Substitutions in a minibinder against a CHAD domain-containing protein

Target, a CHAD domain-containing protein from Verrucomicrobiota: MTQKRSKVSALIQGALCPERRQTRSLLRKASRGNVHAFMQAVTPYMSLVSEYLYLAGFTEQKARLLELTRVLCDCWRYLPYTRRVSDFERFLQVRLERSQEQAVPSFDGVHKVLNGLSHDGRFLLVARVFHDWSHKALKLSLRTRTSEIRETLLNLRCALCGVETDKLSYVELAQVSRVNEMLEGTHSDKICRKIEKEVGNQYHALQFKADWLVYRCELADLQTEMTLNGEQIAELSDATIKQIKQQPMEKPRLYDSLINQISFNRLPLL

Starting binder, 76 residues: MTKSQIMGILIRIANEILLANYQSGKRTGPAPNSFLGDGVLDFIEDKAQEYLEKGMTEEEVKEQFTKDFNEFLAAH

Modelled complex:
């Protein structure tokens, strides 16, 4: 009998990345007006968006589904500005930053640490930790360097565990950083064994690892409230389809297309 | 207790046992700072579910898991 892989184990090791070739094909069909292809293309992102919005303060289901509908409608409206899957994901990331400006998180208890997350931290928690987006996809969606992604993920996990990186010695910070690299699940077994030898049985590194794993379990429970069930997905899909069928897509001007760089921050958003 | 509370207790106990084995030279199971290889995380989750269903107290969980985890390590 095959042992079922635990939810916590799967999240630590990371899930497979979304199929970019299929998503690209669906988004191209959608850009020609195909609403069905659009819904197929965005369905894999619905949980990510719901989780981000919940963490940003949209904890009430009605308000969250309404804002989620607005996010998806903006994705449809500006789809012609996003030629590649990475452009679409960057638009989504920028659009979610606008949503967070409308809400304030007020988590209690063990989740009080979530109240201090920045946009980048919140996006990385959902996209990297919950949905296992590659560092390359994150680099492109956030328009930053891989080193910045690693640093932000380290600061994210430390903040969630109550580790004040400013108060660690150079050696302690280096050890915590190496454990954080292992937590990312991107290293080969050979590299992980090398890191394990370098860190050894250092108390701070072991405590950081344990504290993260413990809090990750708490997050997994909370994630069940943040994500969408089948009924919510159907409701969201119906609302989105109704709205986008009445809304024309915006086409970029020829000049904007030629400069090979589009500023999503300047676009009118819902 | 919730499953997450039980999981936290089990993760900390497993970490302590692995550290003690490493320091004593026993070298039983994975290294203390490894990512709970050889199915340790899966074992922890399975036991957390079992203890939750049995309605065990925190003290009962700590005692039972120490026993169960050492048996797990001896078999692996």
């Amino acid at each position: 009998m095959t042992q079922k892989r635990s939810k916590v184990s799967a999240l630590i090791q990371g899930a497979l990345c979304p199929e970019r070739r299929q998503t690209r094909s669906l988004l191209r069909k959608a850009s020609r007006g195909n609403v069905h292809a659009f819904m197929q293309a965005v369905t894999p992102y619905m949980s990510l968006v719901s989780e981000y919005l919940y963490l940003a303060g949209f904890t009430e289901q009605k308000a969250r589904l309404l804002e989620l509908t607005r996010v998806l409608c903006d994705c449809w409206r500006y789809l012609p500005y996003t030629r590649r899957v990475s452009d679409f994901e960057r638009f989504l990331q920028v659009r979610l930053e606008r949503s967070q400006e409308q809400a304030v998180p007020s988590f209690d208890g063990v989740h009080k640490v979530l109240n201090g997350l920045s946009h980048d931290g919140r996006f990385l928690l959902v996209a990297r930790v919950f949905h296992d987006w590659s560092h390359k996809a994150l680099k492109l969606s956030l328009r930053t360097r891989t080193s910045e992604i690693r640093e932000t993920l380290l600061n994210l996990r430390c903040a969630l565990c109550g580790v004040e990186t400013d108060k660690l010695s150079y050696v302690e910070l280096a050890q915590v950083s190496r454990v954080n690299e292992m937590l990312e699940g991107t290293h080969s077994d050979k590299i992980c064994r090398k890191i394990e030898k370098e860190v050894g049985n250092q108390y701070h590194a072991l405590q950081f690892k344990a504290d993260w794993l413990v809090y990750r379990c708490e997050l997994a429970d909370l994630q069940t409230e943040m994500t969408l069930n089948g009924e919510q997905i159907a409701e969201l899909s119906d609302a989105t389809i109704k709205q986008i069928k009445q809304q024309p897509m915006e086409k970029p001007r020829l000049y904007d297309s030629l400069i090979n760089q589009i500023s999503f921050n300047r676009l009118p958003l819902l | 207790m919730t499953k997450s509370q039980i999981m936290g207790i089990l993760i900390r106990i497993a970490n302590e046992i692995l550290l003690a084995n490493y320091q004593s030279g026993k070298r039983t199971g994975p290294a203390p700072n490894s990512f709970l290889g050889d199915g340790v995380l899966d074992f922890i989750e399975d036991k957390a579910q079992e203890y939750l269903e049995k309605g065990m107290t925190e003290e009962e969980v700590k005692e039972q898991f120490t026993k169960d985890f050492n048996e797990f390590l001896a078999a692996h």

The site lay mainly on the target's helical surface from E196 to D221, where nonpolar L206, L213, V214 and C217 sat among polar and charged residues. In the starting model, the binder's first helix ran along this surface, the following loop reached target E196 and G200, and the second helix met target S6, K7 and V8. All structures and outcomes here were computed, so "stronger" and "weaker" refer to predictions and not to measured affinities. Each round was built on, and compared with, the best design so far, called the working design.

Round 1. Substituting L to I at position 19 gave what was expected to be a much stronger binder, which became the working design. In the first helix, leucine had only grazed target L206, whereas isoleucine packed against it. Binder M7 also gained contact with target V8, and binder I11 with target A210. Branching nearer the backbone may have fitted this nonpolar surface better.

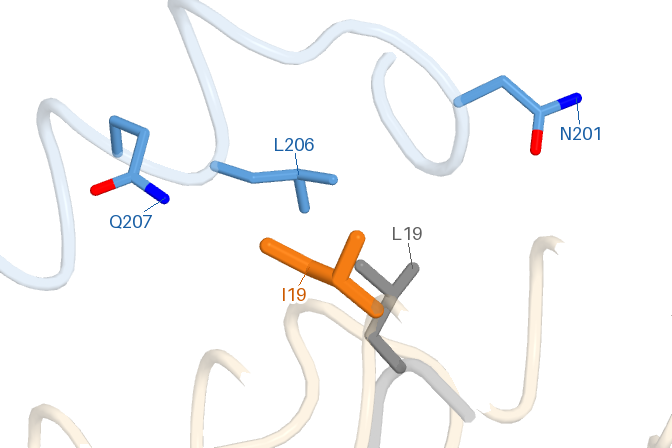
L to I at position 19 beside target N201, L206 and Q207, with the old side chain gray, the new one orange and target residues blue. Here and below, any dashes link polar atoms that lie close in one sampled model; some don't hold up in repeat predictions, and the text doesn't count them.

Round 2. With E to K at position 45, the design was expected to be a much weaker binder and was set aside. The second-helix glutamate had rested against target K7 and V8 and hydrogen-bonded to their backbone. The variant could not be placed reliably, perhaps because a positive charge suited the target's lysine- and arginine-bearing N-terminus poorly.

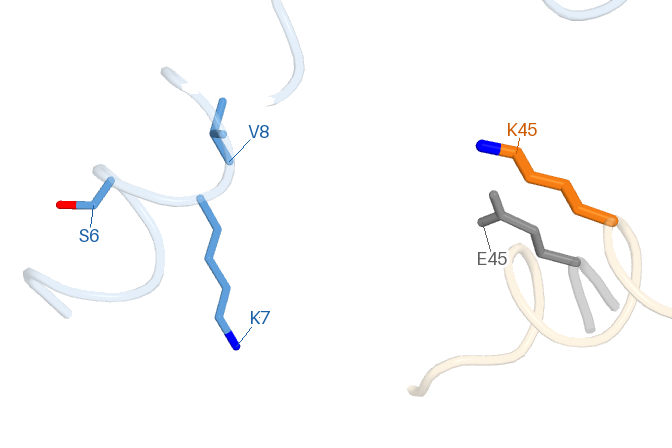
E to K at position 45, with target S6, K7 and V8.

Round 3. N to M at position 15 was expected to make the binder much weaker, and was not kept. The first-helix asparagine had lain against target A210. No dependable binding arrangement emerged with methionine, whose longer side chain may have lacked room.

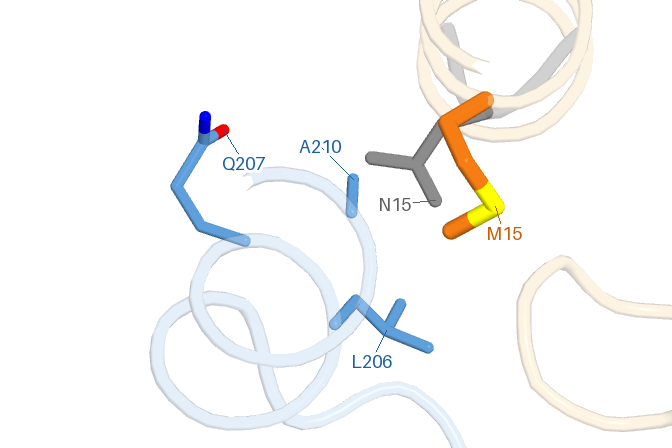
N to M at position 15, with target L206, Q207 and A210.

Round 4. I to Y at position 11 and F to I at position 35 together yielded a much weaker predicted binder, leaving the working design unchanged. Binder I11 had covered target A210, L213 and V214, while F35 in the binder's loop had met target K209, A210 and L213. The variant's placement was uncertain, and either change of shape could have disrupted this shared patch.

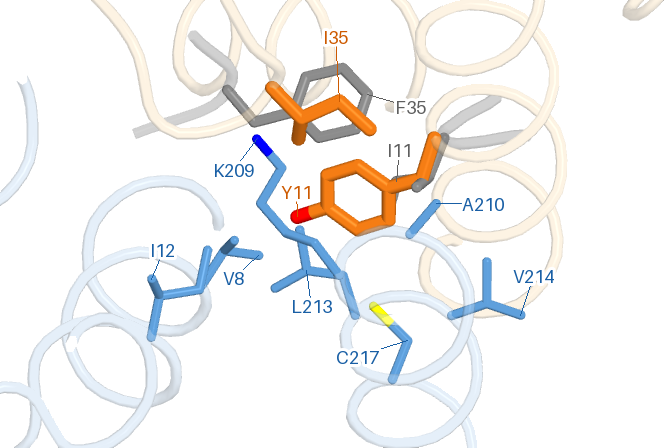
I to Y at position 11 and F to I at position 35, with target residues including K209, A210, L213 and V214.

Round 5. A variant pairing N to I at position 15 with N to F at position 33 was expected to bind much more weakly and was dropped. Binder N15 had touched target A210, and loop residue N33 had contacted target E196 and L206, its backbone hydrogen-bonding to target K209. Two polar side chains became hydrophobic at once, and with no reliable model of the complex, neither could be singled out.

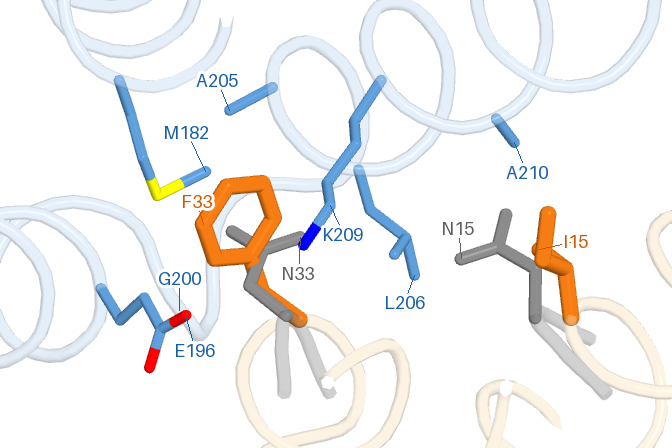
N to I at position 15 and N to F at position 33, with target residues including E196, L206, K209 and A210.

Round 6. Q to T at position 5 and F to Y at position 35 left expected binding about the same, and neither was carried forward. Position 5 only brushed target E218 in both designs. The binder shifted, and its ring at position 35 moved from target K209, A210 and L213 to E196 and L206. Binder L36 gained contact with target A210, possibly offsetting interactions lost by binder Y22, P32 and E45.

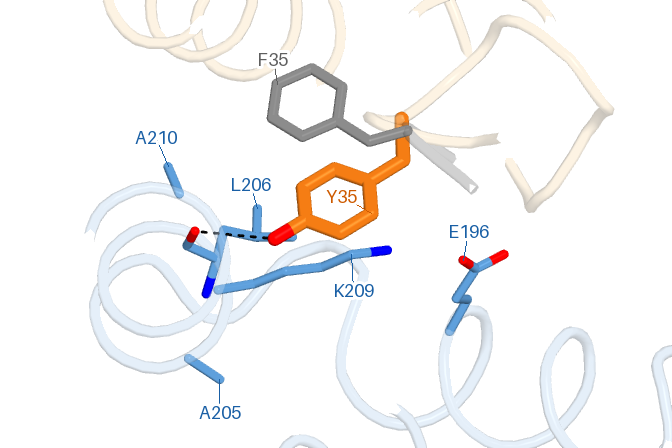
F to Y at position 35, with the old binder laid onto the new pose, near target E196, L206, K209 and A210.

Round 7. After L to A at position 41, a weaker binder was expected, so leucine stayed. Both side chains reached target V8 from the second helix. However, binder S4 lost its hydrogen bond to target C217, binder M7 its packing there, and binder E45 its hydrogen bond to target V8. Despite new contacts with target S6 and K7, the smaller residue may have supported the wider interface less well.

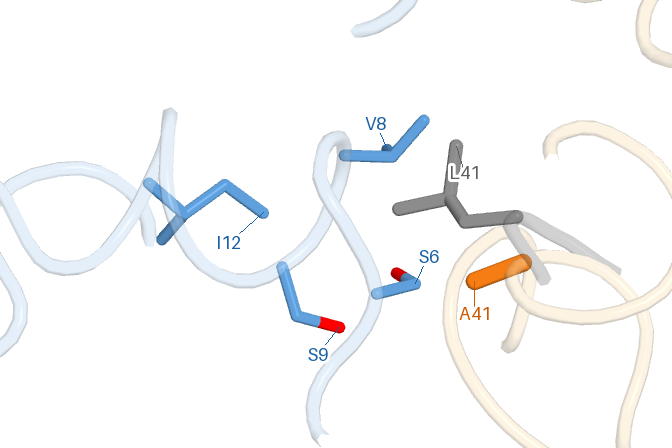
L to A at position 41, with target S6, V8, S9 and I12.

Round 8. I to L at position 19, combined with L to K at position 41, was expected to give a much weaker binder and was discarded. Binder I19 and L41 had met target L206 and V8, respectively, but the variant had no trustworthy placement. The first substitution undid round 1, so any added cost of putting a charge beside target V8 remained unclear.

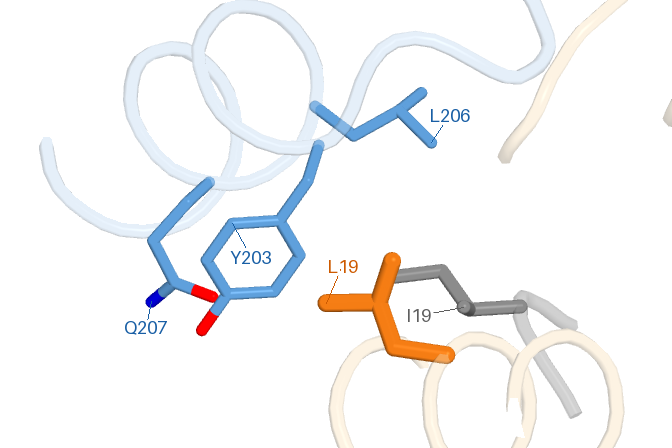
I to L at position 19, with target Y203, L206 and Q207.

Round 9. M to E at position 7 produced a weaker predicted binder and was not retained. From the first helix, methionine had bridged target V8 and C217, whereas glutamate scarcely reached C217. The binder shifted, and its E45 lost a hydrogen bond to the backbone of target V8. A carboxylate was probably a poor match for these nonpolar neighbors.

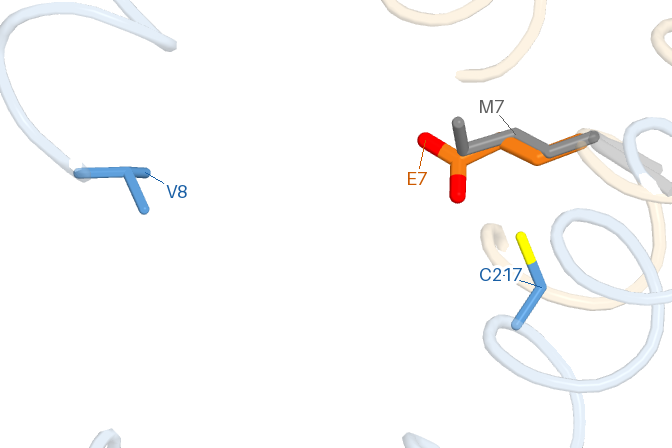
M to E at position 7, with target V8 and C217.

Round 10. With S to N at position 4, the variant was expected to be a much stronger binder and became the working design. Serine, early in the first helix, had hydrogen-bonded to target D221 and the backbone of C217. Asparagine kept the D221 bond and packed against both residues. As the binder shifted, its F35 exchanged target K209 and L213 for L206, and its L36 gained a backbone hydrogen bond to target K209 and contact with A210. The benefit may have come partly from this reseating.

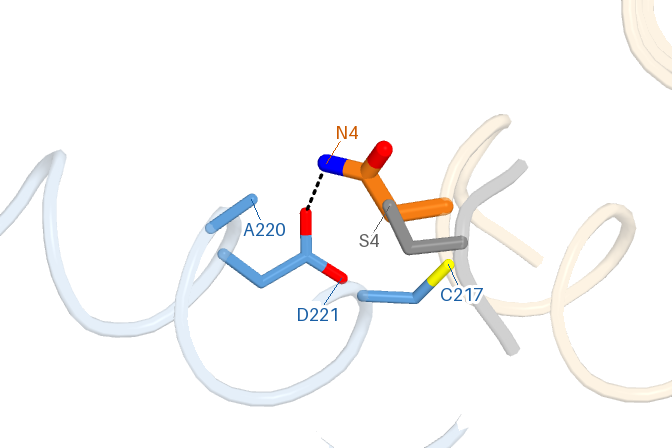
S to N at position 4, with target C217, A220 and D221.

Round 11. T to Y at position 2 was expected to weaken binding greatly, and threonine was kept. Near the binder's N-terminus, threonine had packed against and hydrogen-bonded to target D221, while tyrosine found no consistent partner. Binder L36 also lost its interactions with target K209 and A210. The bulky ring presumably could not place its hydroxyl where threonine had.

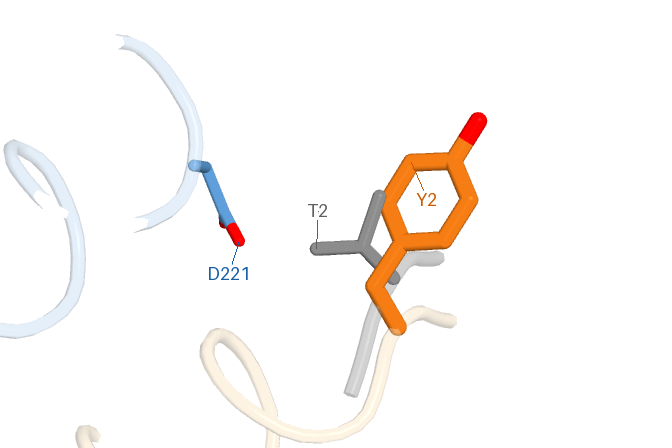
T to Y at position 2, with target D221.

Round 12. Y to L at position 22 and P to D at position 30 gave a design expected to be a stronger binder, and both were carried forward. First-helix Y22 had contacted target N201, and loop residue P30 target K197. Their replacements made only glancing contacts, leucine with target G200 and L206 and aspartate with K197. The binder shifted and lost other packing, so the contacts did not explain the gain, and neither substitution could be credited alone.

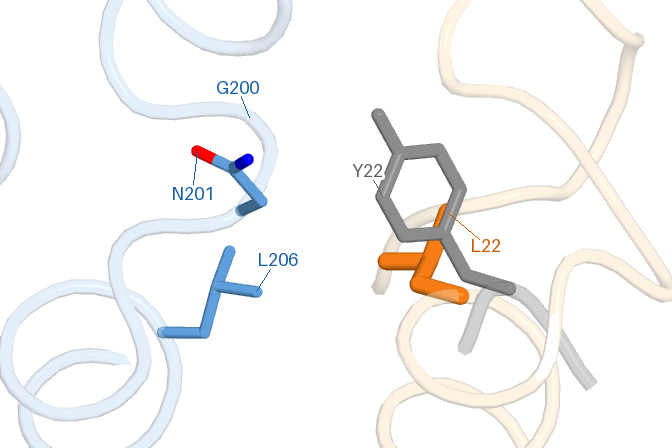
Y to L at position 22, with target G200, N201 and L206.

Round 13. N to V at position 4 led to a much weaker expected binder and was rejected. Valine lay against target A220 in place of C217 and D221, and its side chain could not hydrogen-bond. Binder T2 also lost its hold on target D221, which a new bond from binder Q5 apparently did not make up for.

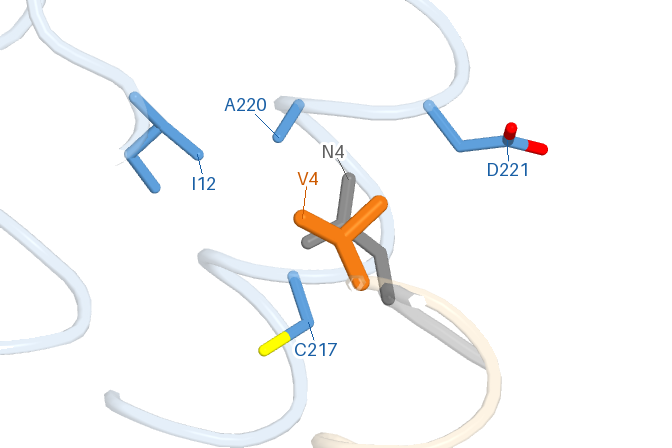
N to V at position 4, with target I12, C217, A220 and D221.

Round 14. When R to L at position 12 accompanied I to K at position 19, a weaker binder was expected, and the working design stood. Position 12 kept its contact with target V214. Lysine still met target Y203 and added a hydrogen bond to Q207, but no longer packed against L206. That loss offered an explanation consistent with round 1, although removing the arginine may also have mattered.

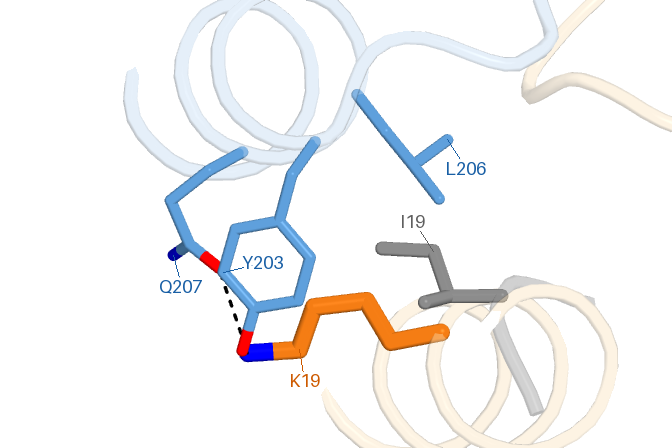
I to K at position 19, with target Y203, L206 and Q207.

Round 15. E to A at position 45 left predicted binding essentially unchanged and was not adopted. Glutamate, by then hydrogen-bonded to the backbone of target M1, gave way to an alanine resting against target K7. The acid thus seemed dispensable here, suggesting that round 2 reflected the added lysine, though that round used an earlier design.

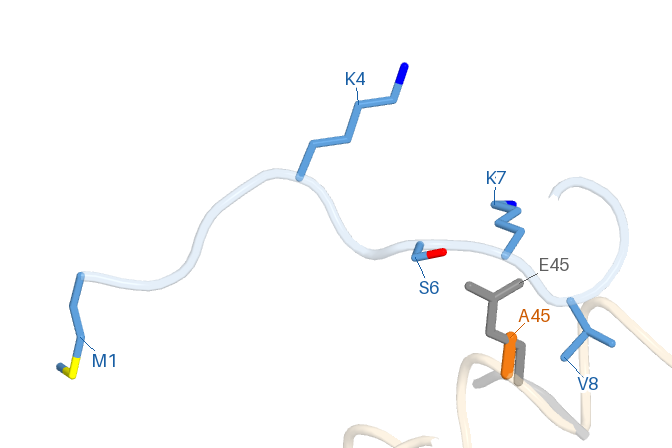
E to A at position 45, with target M1, K4, S6, K7 and V8.

The best design overall came from round 12 and was expected to be a much stronger binder than the start. It carried S to N at position 4, L to I at position 19, Y to L at position 22 and P to D at position 30, and its interface was modelled with confidence.

Final binder: MTKNQIMGILIRIANEILIANLQSGKRTGDAPNSFLGDGVLDFIEDKAQEYLEKGMTEEEVKEQFTKDFNEFLAAH

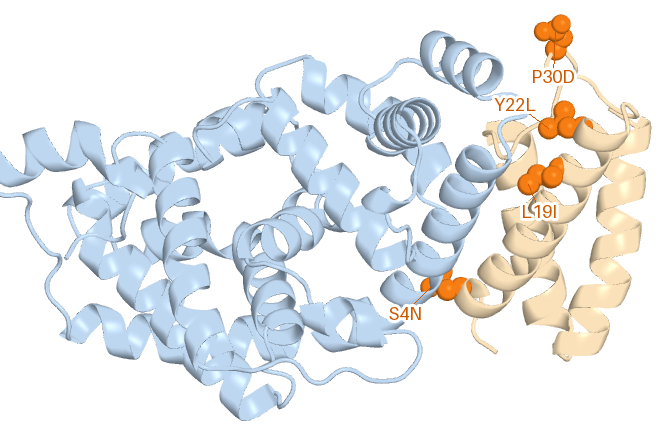
The final complex, with the target pale blue, the binder pale orange and side chains that differ from the start as orange spheres.

Overall, the predictions favored compact polar side chains beside target D221, namely threonine at binder position 2 and asparagine at position 4. Further along the first helix they favored nonpolar packing, with binder I11 on target A210, L213 and V214, and binder I19 on target Y203 and L206. Between these, binder N15 hydrogen-bonded to target Q207. The binder's loop supplied an aromatic ring at position 35 against target E196, G200 and L206, and a leucine at position 36 against target K209 and A210. In the second helix, binder L41 met target L213 and binder D42 formed a salt bridge with target K4, while position 45 accepted glutamate or alanine.

The predictions disfavored tyrosine at binder position 2, valine at 4, glutamate at 7, methionine at 15, leucine at 19, alanine at 41 and lysine at 45. Evidence against tyrosine at 11, leucine at 12, isoleucine at 15 or 35, phenylalanine at 33 and lysine at 19 or 41 was less direct, because each appeared only alongside another substitution.